# Mutations at the interface between an antibody Fv and a DUF1064 protein

The target is a DUF1064 domain-containing protein from Stenotrophomonas, and the sequence used may represent a single domain.

Target sequence: MNKTEARYAQYLDALKTAGEVDWWAFESVKLRLAKRAWFTVDFVVRYVDGHIELHEVKGRKGERYWAEEDAKLKVKFAAESFPFWRVKVVWPGAGGVWREELF

Its site combines strands and loops. Target W23, V29, L31, V44, I52, F82, F84 and W85 provide hydrophobic surface, while target R32, K35 and R36 form a basic stretch followed by W38.

Starting Fv: VH: EVQLVESGGGVVQPGRSLRLSCAASGFAFFLYLMHWVRQAPGKGPEWVAVINFDGSYTHSADSVKGRFTISRDNSFNTLYLQMNSLGPEDTAVYYCARDEPGGDPLSYGNVFFFWGQGTLVTVSS VL: QSVLTQPPSVSGAPGQRVTISCTGSSSNIGDDDDVHWYQQLPGRAPKLLIFDDDERPSGVPDRFSGSKSGTSASLAITGLQTEDEAYYYCQSNGDNPASAVFGGGTKVTVL

This is the structural model for those sequences.
Amino acid sequence: MNKTEARYAQYLDALKTAGEVDWWAFESVKLRLAKRAWFTVDFVVRYVDGHIELHEVKGRKGERYWAEEDAKLKVKFAAESFPFWRVKVVWPGAGGVWREELF
Amino acid sequence: EVQLVESGGGVVQPGRSLRLSCAASGFAFFLYLMHWVRQAPGKGPEWVAVINFDGSYTHSADSVKGRFTISRDNSFNTLYLQMNSLGPEDTAVYYCARDEPGGDPLSYGNVFFFWGQGTLVTVSS
Amino acid sequence: QSVLTQPPSVSGAPGQRVTISCTGSSSNIGDDDDVHWYQQLPGRAPKLLIFDDDERPSGVPDRFSGSKSGTSASLAITGLQTEDEAYYYCQSNGDNPASAVFGGGTKVTVL
């Protein structure tokens, strides 16, 4: 778990304390997107209403870091292959506010 | 540390029913496709049934269709197999098996990454 | 009988290579059908050995390898060891992609 992911885990724990998140785990699920194409999602998050989201964490330079074609393609494939779960990219914004992009 | 523990096997007379349970631990059970696979003495394994992550999709082998029902309780991390109208041909060790995460068995391979140790069902008079 | 055909037994001396065939039809082992292999030690549950024709799960030694050609698949064991003495089963999808079919098994004997 890198520094940014550790900060997101603390944020998810705060959401658990606030009664919004029921359960989460880090790198607990490895998704098969295609033959020989695997994606370990950073976080699996279950909300108190029971819905599940997959959150991929990016660093503070998120847009440039996210511009890597290989990583972006995997997130898109995950979103298409698992439409029954929401797939998001999350990154820290100004003022310590987490930003998100739904795929 | 993935663990799958089957229970509920035993000796029963033909025509009777049994309910098998599989207790899951060490993984996020509610994300995974789950299967029952059985193995008669001296034979290869035979696939029995599949259920998707939330139980909205199930499919069973023709040999058990209409008699066996797969189900799950994600609150208790437990997979079930209700077996009705049992005959001698149903005598086997019954395994629960974990497949991949997902919701649509038609889109995913049937790859049994983890198996329990099995529970023996014997149907005899 | 089994939809997938395997030889009932193969044998080899320690250190040798053995291969196990798995033959199906175009509906079970076609271009779009992946083959998986399981090892079963006596009295134990099957254990995944090879998946998607040729991929090894974590913890499986690289002396185990798989391949597929046409309607046949093959498991190879190189550097055969006494602990490799077991039953080996191939598996693919059934006629319904949500279902699975298994071979009848091959006993590997280490001489």

Numbering is sequential along each chain, and binder residues are marked heavy or light. All structures and mutation effects are inferred by computation rather than measured. Each trial is compared with the baseline, the best design up to that point.

## Trial 1: heavy L31→W, light F51→E

The model predicts impaired binding for heavy L31→W with light F51→E. Heavy L31, in CDR-H1, nestles among target V29, V44, I52 and W85, and light F51, a framework residue, lies against target W38. The variant has no reliable pose. Tryptophan may crowd the first site, or glutamate may poorly replace an aromatic contact at the second. The baseline stays.

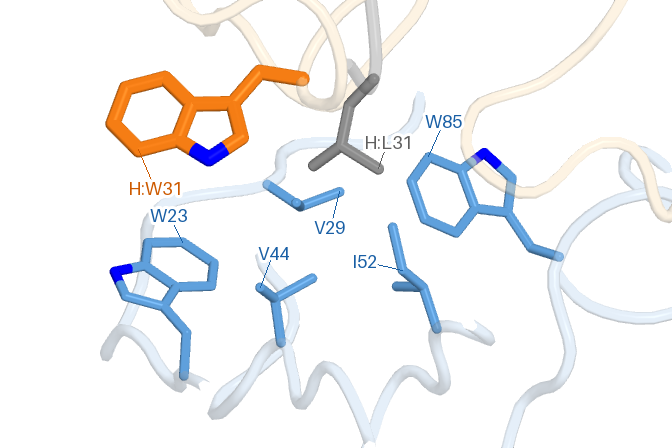
Heavy L31→W near target W23, V29, V44, I52 and W85, with the old side chain gray, the new one orange and target residues blue. Only one of the repeated predictions is pictured each time, with dashes for its possible hydrogen bonds; the text goes by what most predictions agree on, which may be fewer bonds.

## Trial 2: heavy P101→T, heavy F113→L, light F51→Y

Together, heavy P101→T, heavy F113→L and light F51→Y amount to a predicted setback. Heavy P101 rests on target V29, L31 and W85, while heavy F113 grazes target W38, the partner of light F51. Losing proline could loosen CDR-H3, but the variant's placement is too uncertain to single out a cause. None is retained.

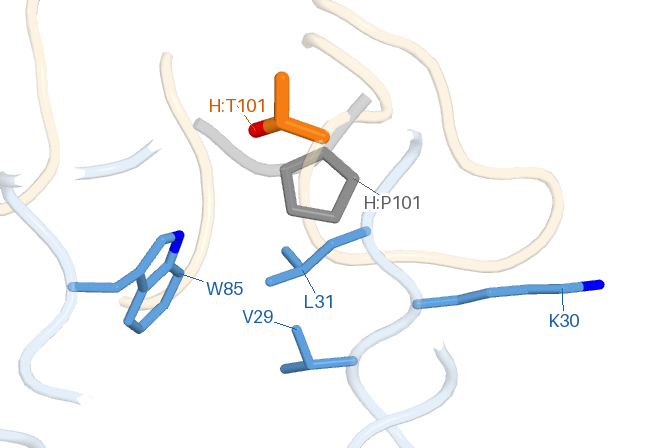
Heavy P101→T beside target V29, K30, L31 and W85.

## Trial 3: heavy G102→L

Consider heavy G102→L, which is expected to hurt binding and is discarded. This CDR-H3 glycine just brushes target F82, F84 and W85. Leucine might seem suited to such aromatic neighbors, yet no dependable complex emerges. The loop may pass too close to admit a side chain, or need a backbone shape that glycine allows.

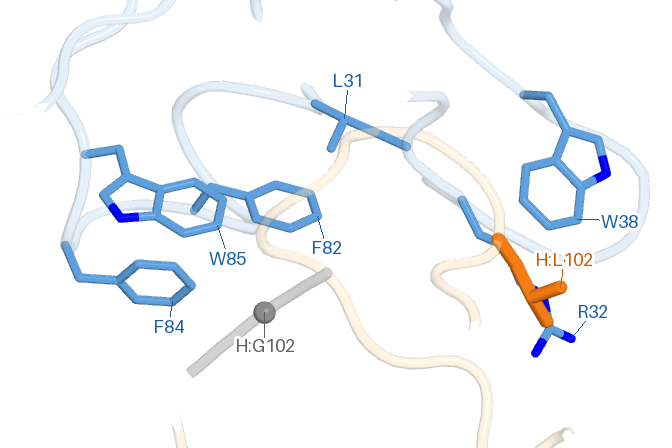
Heavy G102→L, laid onto the earlier pose, among target L31, R32, W38, F82, F84 and W85.

## Trial 4: heavy P101→M, heavy G103→F, light D34→Q

With heavy P101→M, heavy G103→F and light D34→Q installed, the Fv is predicted to be an inferior binder. The set replaces the packed proline, enlarges a glycine that skims target F84, and removes the CDR-L1 charge pairing with target R32 and K35. Any of these could matter, and the new contacts are unresolved. The baseline stands.

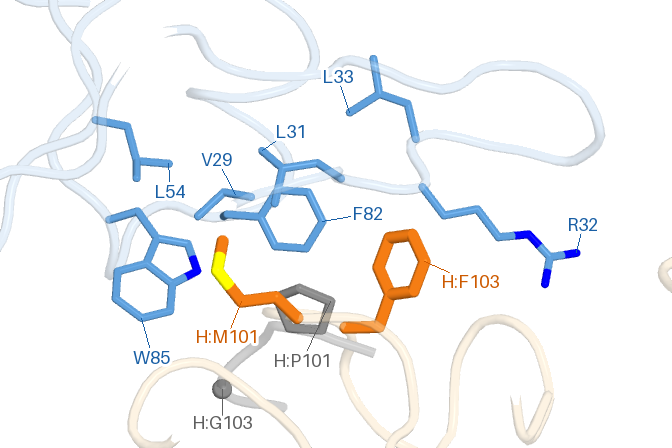
Heavy P101→M and G103→F with target V29, L31, R32, L33, L54, F82 and W85.

## Trial 5: heavy P101→F, light D52→P

For heavy P101→F with light D52→P, the computed verdict is worsened binding, and the pair is dropped. Phenylalanine is much bulkier than the proline that fits against target V29, L31 and W85. In CDR-L2, proline cannot maintain the salt bridge from light D52 to target R32. Without a trustworthy pose, both explanations remain open.

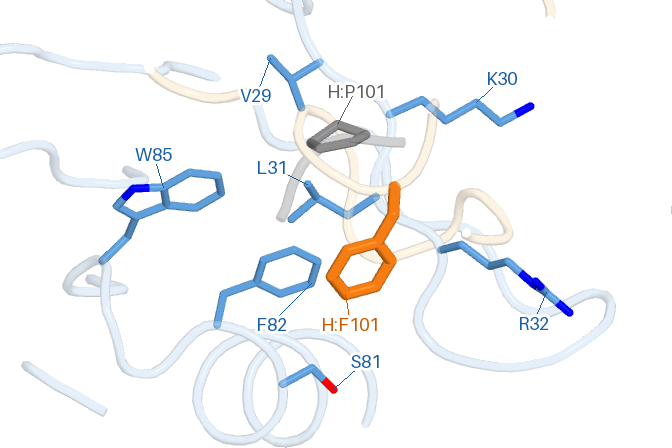
Heavy P101→F, overlaid on the earlier pose, with target V29, K30, L31, R32, S81, F82 and W85.

## Trial 6: heavy F30→Y, heavy Y32→F

Against the baseline, heavy F30→Y with heavy Y32→F likely loses by a wide margin. In CDR-H1, heavy F30 contacts target W23, R46 and I52, whereas heavy Y32 only skirts target S28 and V29. Merely adding one hydroxyl and removing another leaves the model unsure of the complex. The added group may be awkward to bury, though it is not tested alone. Neither is kept.

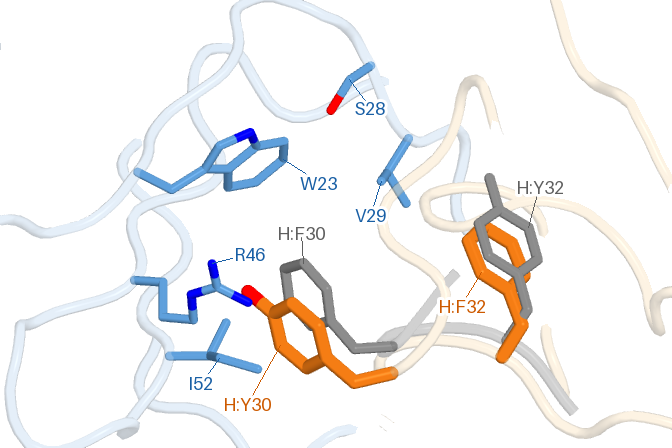
Heavy F30→Y and Y32→F, placed on the earlier pose, near target W23, S28, V29, R46 and I52.

## Trial 7: heavy F53→W, heavy Y108→A

The model predicts improved binding for heavy F53→W with heavy Y108→A. In CDR-H2, tryptophan preserves the phenylalanine's contacts with target F84 and W85 and also reaches target I52. In CDR-H3, alanine gives up the tyrosine's hydrogen bond to the target S81 backbone and makes no lasting contact. Broader hydrophobic packing plausibly explains the gain, although removing the tyrosine could contribute. Both enter the baseline.

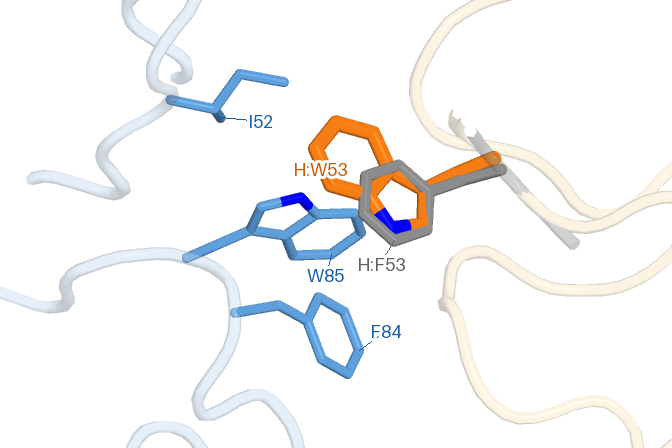
Heavy F53→W against target I52, F84 and W85.

## Trial 8: heavy V111→I

Heavy V111→I amounts to a roughly neutral change in the prediction. The CDR-H3 valine has no consistent target contact, and the slightly longer isoleucine only grazes target R32. Light E55 also gains a hydrogen bond to the target R36 backbone. These additions apparently count for little, and the baseline keeps valine.

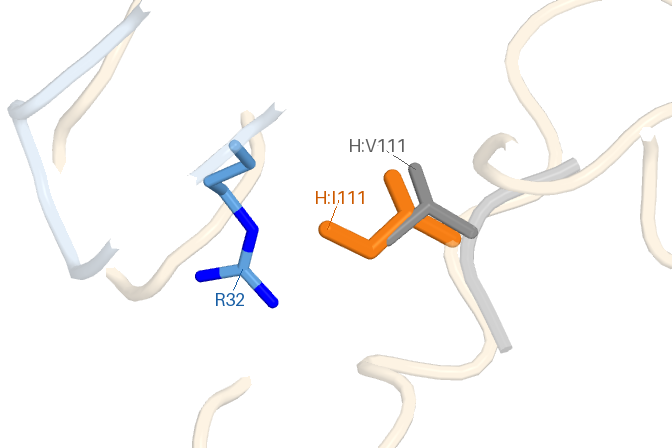
Heavy V111→I near target R32.

## Trial 9: heavy G102→N

Consider heavy G102→N, which is expected to hurt binding severely. No credible pose replaces the glycine's close approach to target F82, F84 and W85. Asparagine often tolerates backbone shapes typical of glycine, so its failure alongside leucine suggests a shortage of room. Glycine remains.

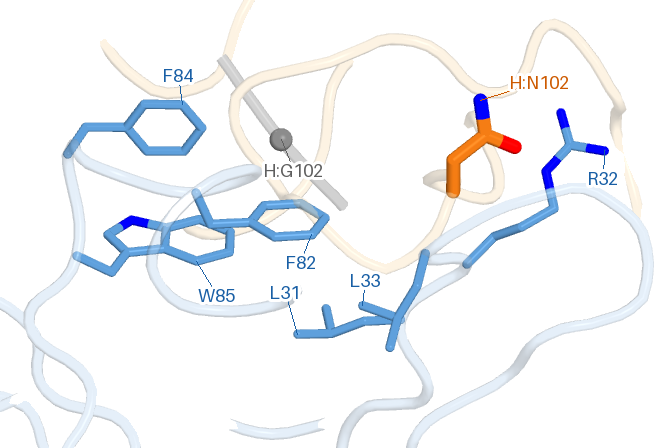
Heavy G102→N, laid onto the earlier pose, among target L31, R32, L33, F82, F84 and W85.

## Trial 10: heavy F30→Y, heavy E100→R

With heavy F30→Y and heavy E100→R installed, the Fv is predicted to be a far inferior binder and cannot be placed with confidence. Arginine puts a positive charge in CDR-H3 where glutamate has lain against target R32, inviting repulsion. Tyrosine again alters the ring facing target W23, R46 and I52. Both variants carrying it fare very poorly, which casts suspicion without isolating it. The baseline holds.

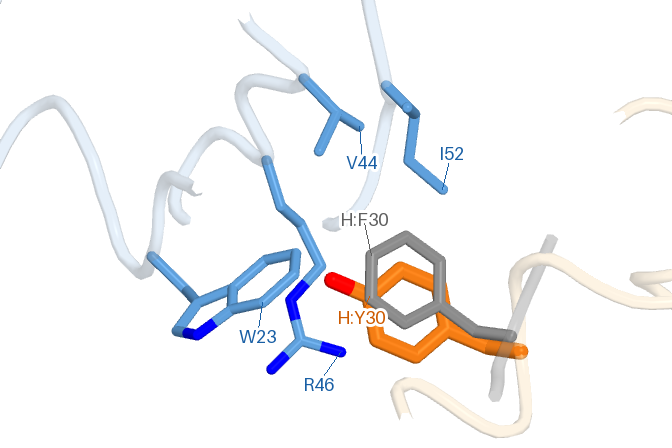
Heavy F30→Y beside target W23, V44, R46 and I52.

## Trial 11: heavy Y32→E, heavy G102→V, light D54→E

For heavy Y32→E, heavy G102→V and light D54→E, the computed verdict is greatly worsened binding. These put a charge near target S28 and V29, a branched side chain by target F82, F84 and W85, and a longer acid at the CDR-L2 salt bridge to target R36. The pose is indeterminate. Earlier results make the glycine's loss a likely contributor, and all are discarded.

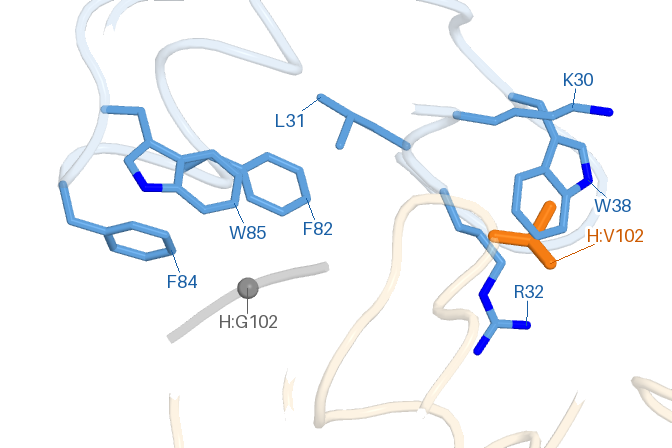
Heavy G102→V, overlaid on the earlier pose, with target K30, L31, R32, W38, F82, F84 and W85.

## Trial 12: heavy A108→N, light F51→R, light D53→F

Against the baseline, the combination of heavy A108→N, light F51→R and light D53→F likely loses. Heavy A108 has no stable contact to forfeit, but light F51 lies on target W38 and light D53 pairs with target K35. Adding a cation and removing an acid probably suits this basic stretch poorly, although no firm pose confirms it. None is adopted.

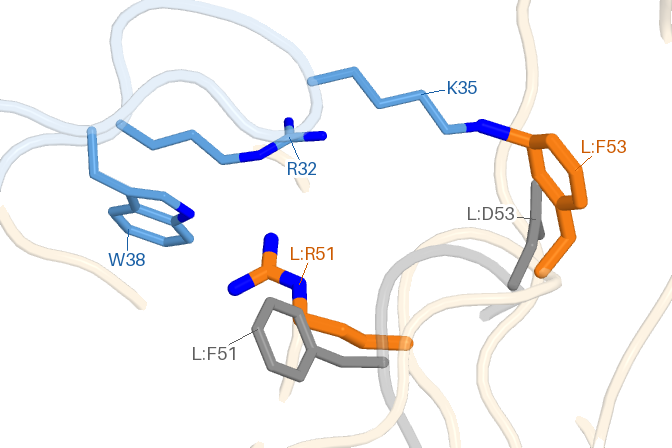
Light F51→R and D53→F near target R32, K35 and W38.

## Trial 13: heavy W53→Y, light D52→Q

The model predicts sharply impaired binding for heavy W53→Y with light D52→Q, and settles on no convincing arrangement. Tyrosine offers target I52, F84 and W85 a smaller ring system, while neutral glutamine cannot form the salt bridge to target R32. Either loss could be responsible. The baseline is unchanged.

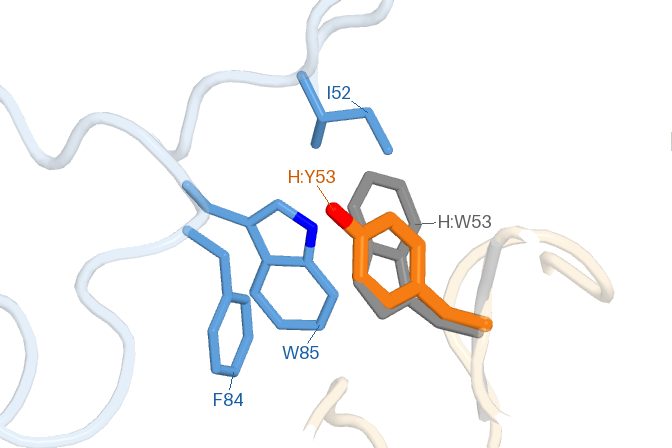
Heavy W53→Y against target I52, F84 and W85.

## Trial 14: heavy V111→I, light D34→E, light D52→E

Together, heavy V111→I, light D34→E and light D52→E amount to a predicted improvement, and all join the baseline. Light E52 retains the salt bridge to target R32 and now lies along target K35, R36 and W38. It hydrogen-bonds to W38 and makes backbone hydrogen bonding with R36. At light position 34, the salt bridge moves from target K35 to R32, with the glutamate still touching K35. Heavy I111 now meets target W38.

Elsewhere, heavy F113 settles against target W38 and heavy P101 reaches target K30, while heavy L31 loses target V29 and light K68 approaches the like-charged target K35. Since isoleucine alone was neutral, the longer acids probably matter, perhaps in concert with it.

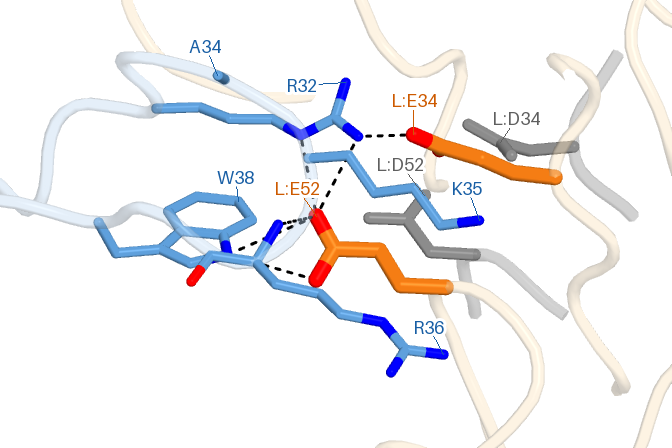
Light D52→E and D34→E with target R32, A34, K35, R36 and W38.

## Trial 15: heavy E100→T

Consider heavy E100→T, which is expected to help binding and is carried forward. In this baseline, the glutamate touches target R32 but no longer forms its original salt bridge. Threonine keeps that contact and adds target W38, while heavy I111 and light E52 both close against target R32. With light-chain acids already pairing with the arginine, a compact neutral residue may permit a snugger fit.

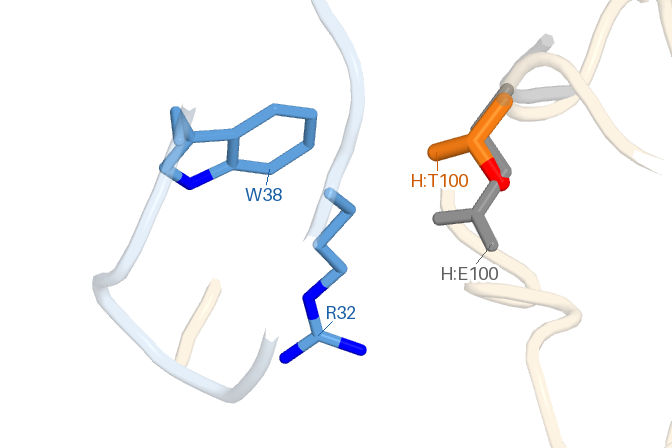
Heavy E100→T beside target R32 and W38.

## Trial 16: light E52→D

With light E52→D installed, the Fv is predicted to be an inferior binder. Aspartate keeps the salt bridge to target R32 and the contact with K35, but loses the packing against target R32, R36 and W38 and the hydrogen bonds to R36 and W38. Because charge is unchanged, glutamate's extra methylene appears to supply the necessary reach. The baseline keeps it.

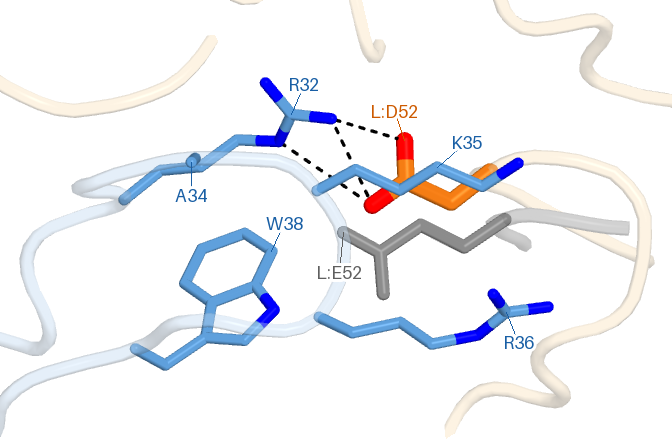
Light E52→D with target R32, A34, K35, R36 and W38.

## The resulting design

The best design is that of trial 15, carrying heavy F53→W, E100→T, Y108→A and V111→I with light D34→E and D52→E. Its interface is modelled with confidence, and its predicted binding far exceeds that of the starting Fv.

Final Fv: VH: EVQLVESGGGVVQPGRSLRLSCAASGFAFFLYLMHWVRQAPGKGPEWVAVINWDGSYTHSADSVKGRFTISRDNSFNTLYLQMNSLGPEDTAVYYCARDTPGGDPLSAGNIFFFWGQGTLVTVSS VL: QSVLTQPPSVSGAPGQRVTISCTGSSSNIGDDDEVHWYQQLPGRAPKLLIFEDDERPSGVPDRFSGSKSGTSASLAITGLQTEDEAYYYCQSNGDNPASAVFGGGTKVTVL

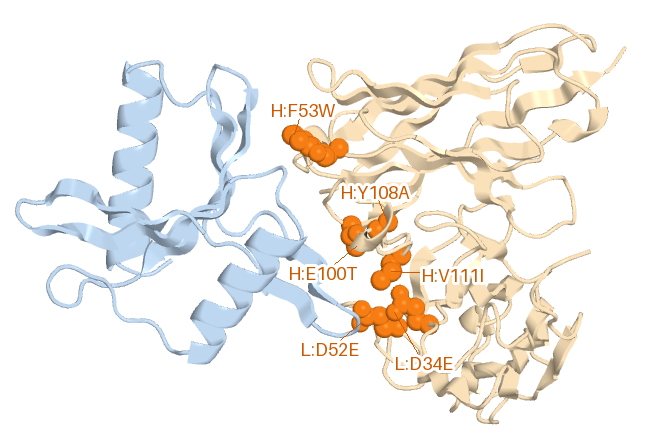
The final complex, with the target pale blue, the binder pale orange and side chains that differ from the start as orange spheres.

## What the target asks of a binder

On the hydrophobic surface, the predictions favor close nonpolar packing: heavy F30 against target W23 and I52, heavy L31 against target V44 and W85, heavy W53 across target I52, F84 and W85, and heavy P101 on target V29, L31 and W85. Along target R32, K35 and R36, they favor acids at light positions 34, 52, 53 and 54, with glutamate specifically at 52. Around target W38, they favor uncharged packing from heavy T100, I111 and F113 and light F51.

The clearest things to avoid are replacing heavy G102 and shortening light E52. Replacing heavy P101 or light F51, adding a hydroxyl to heavy F30, and removing light-chain acids or adding cations opposite the basic stretch also look unfavorable, though that evidence comes only from combined mutations.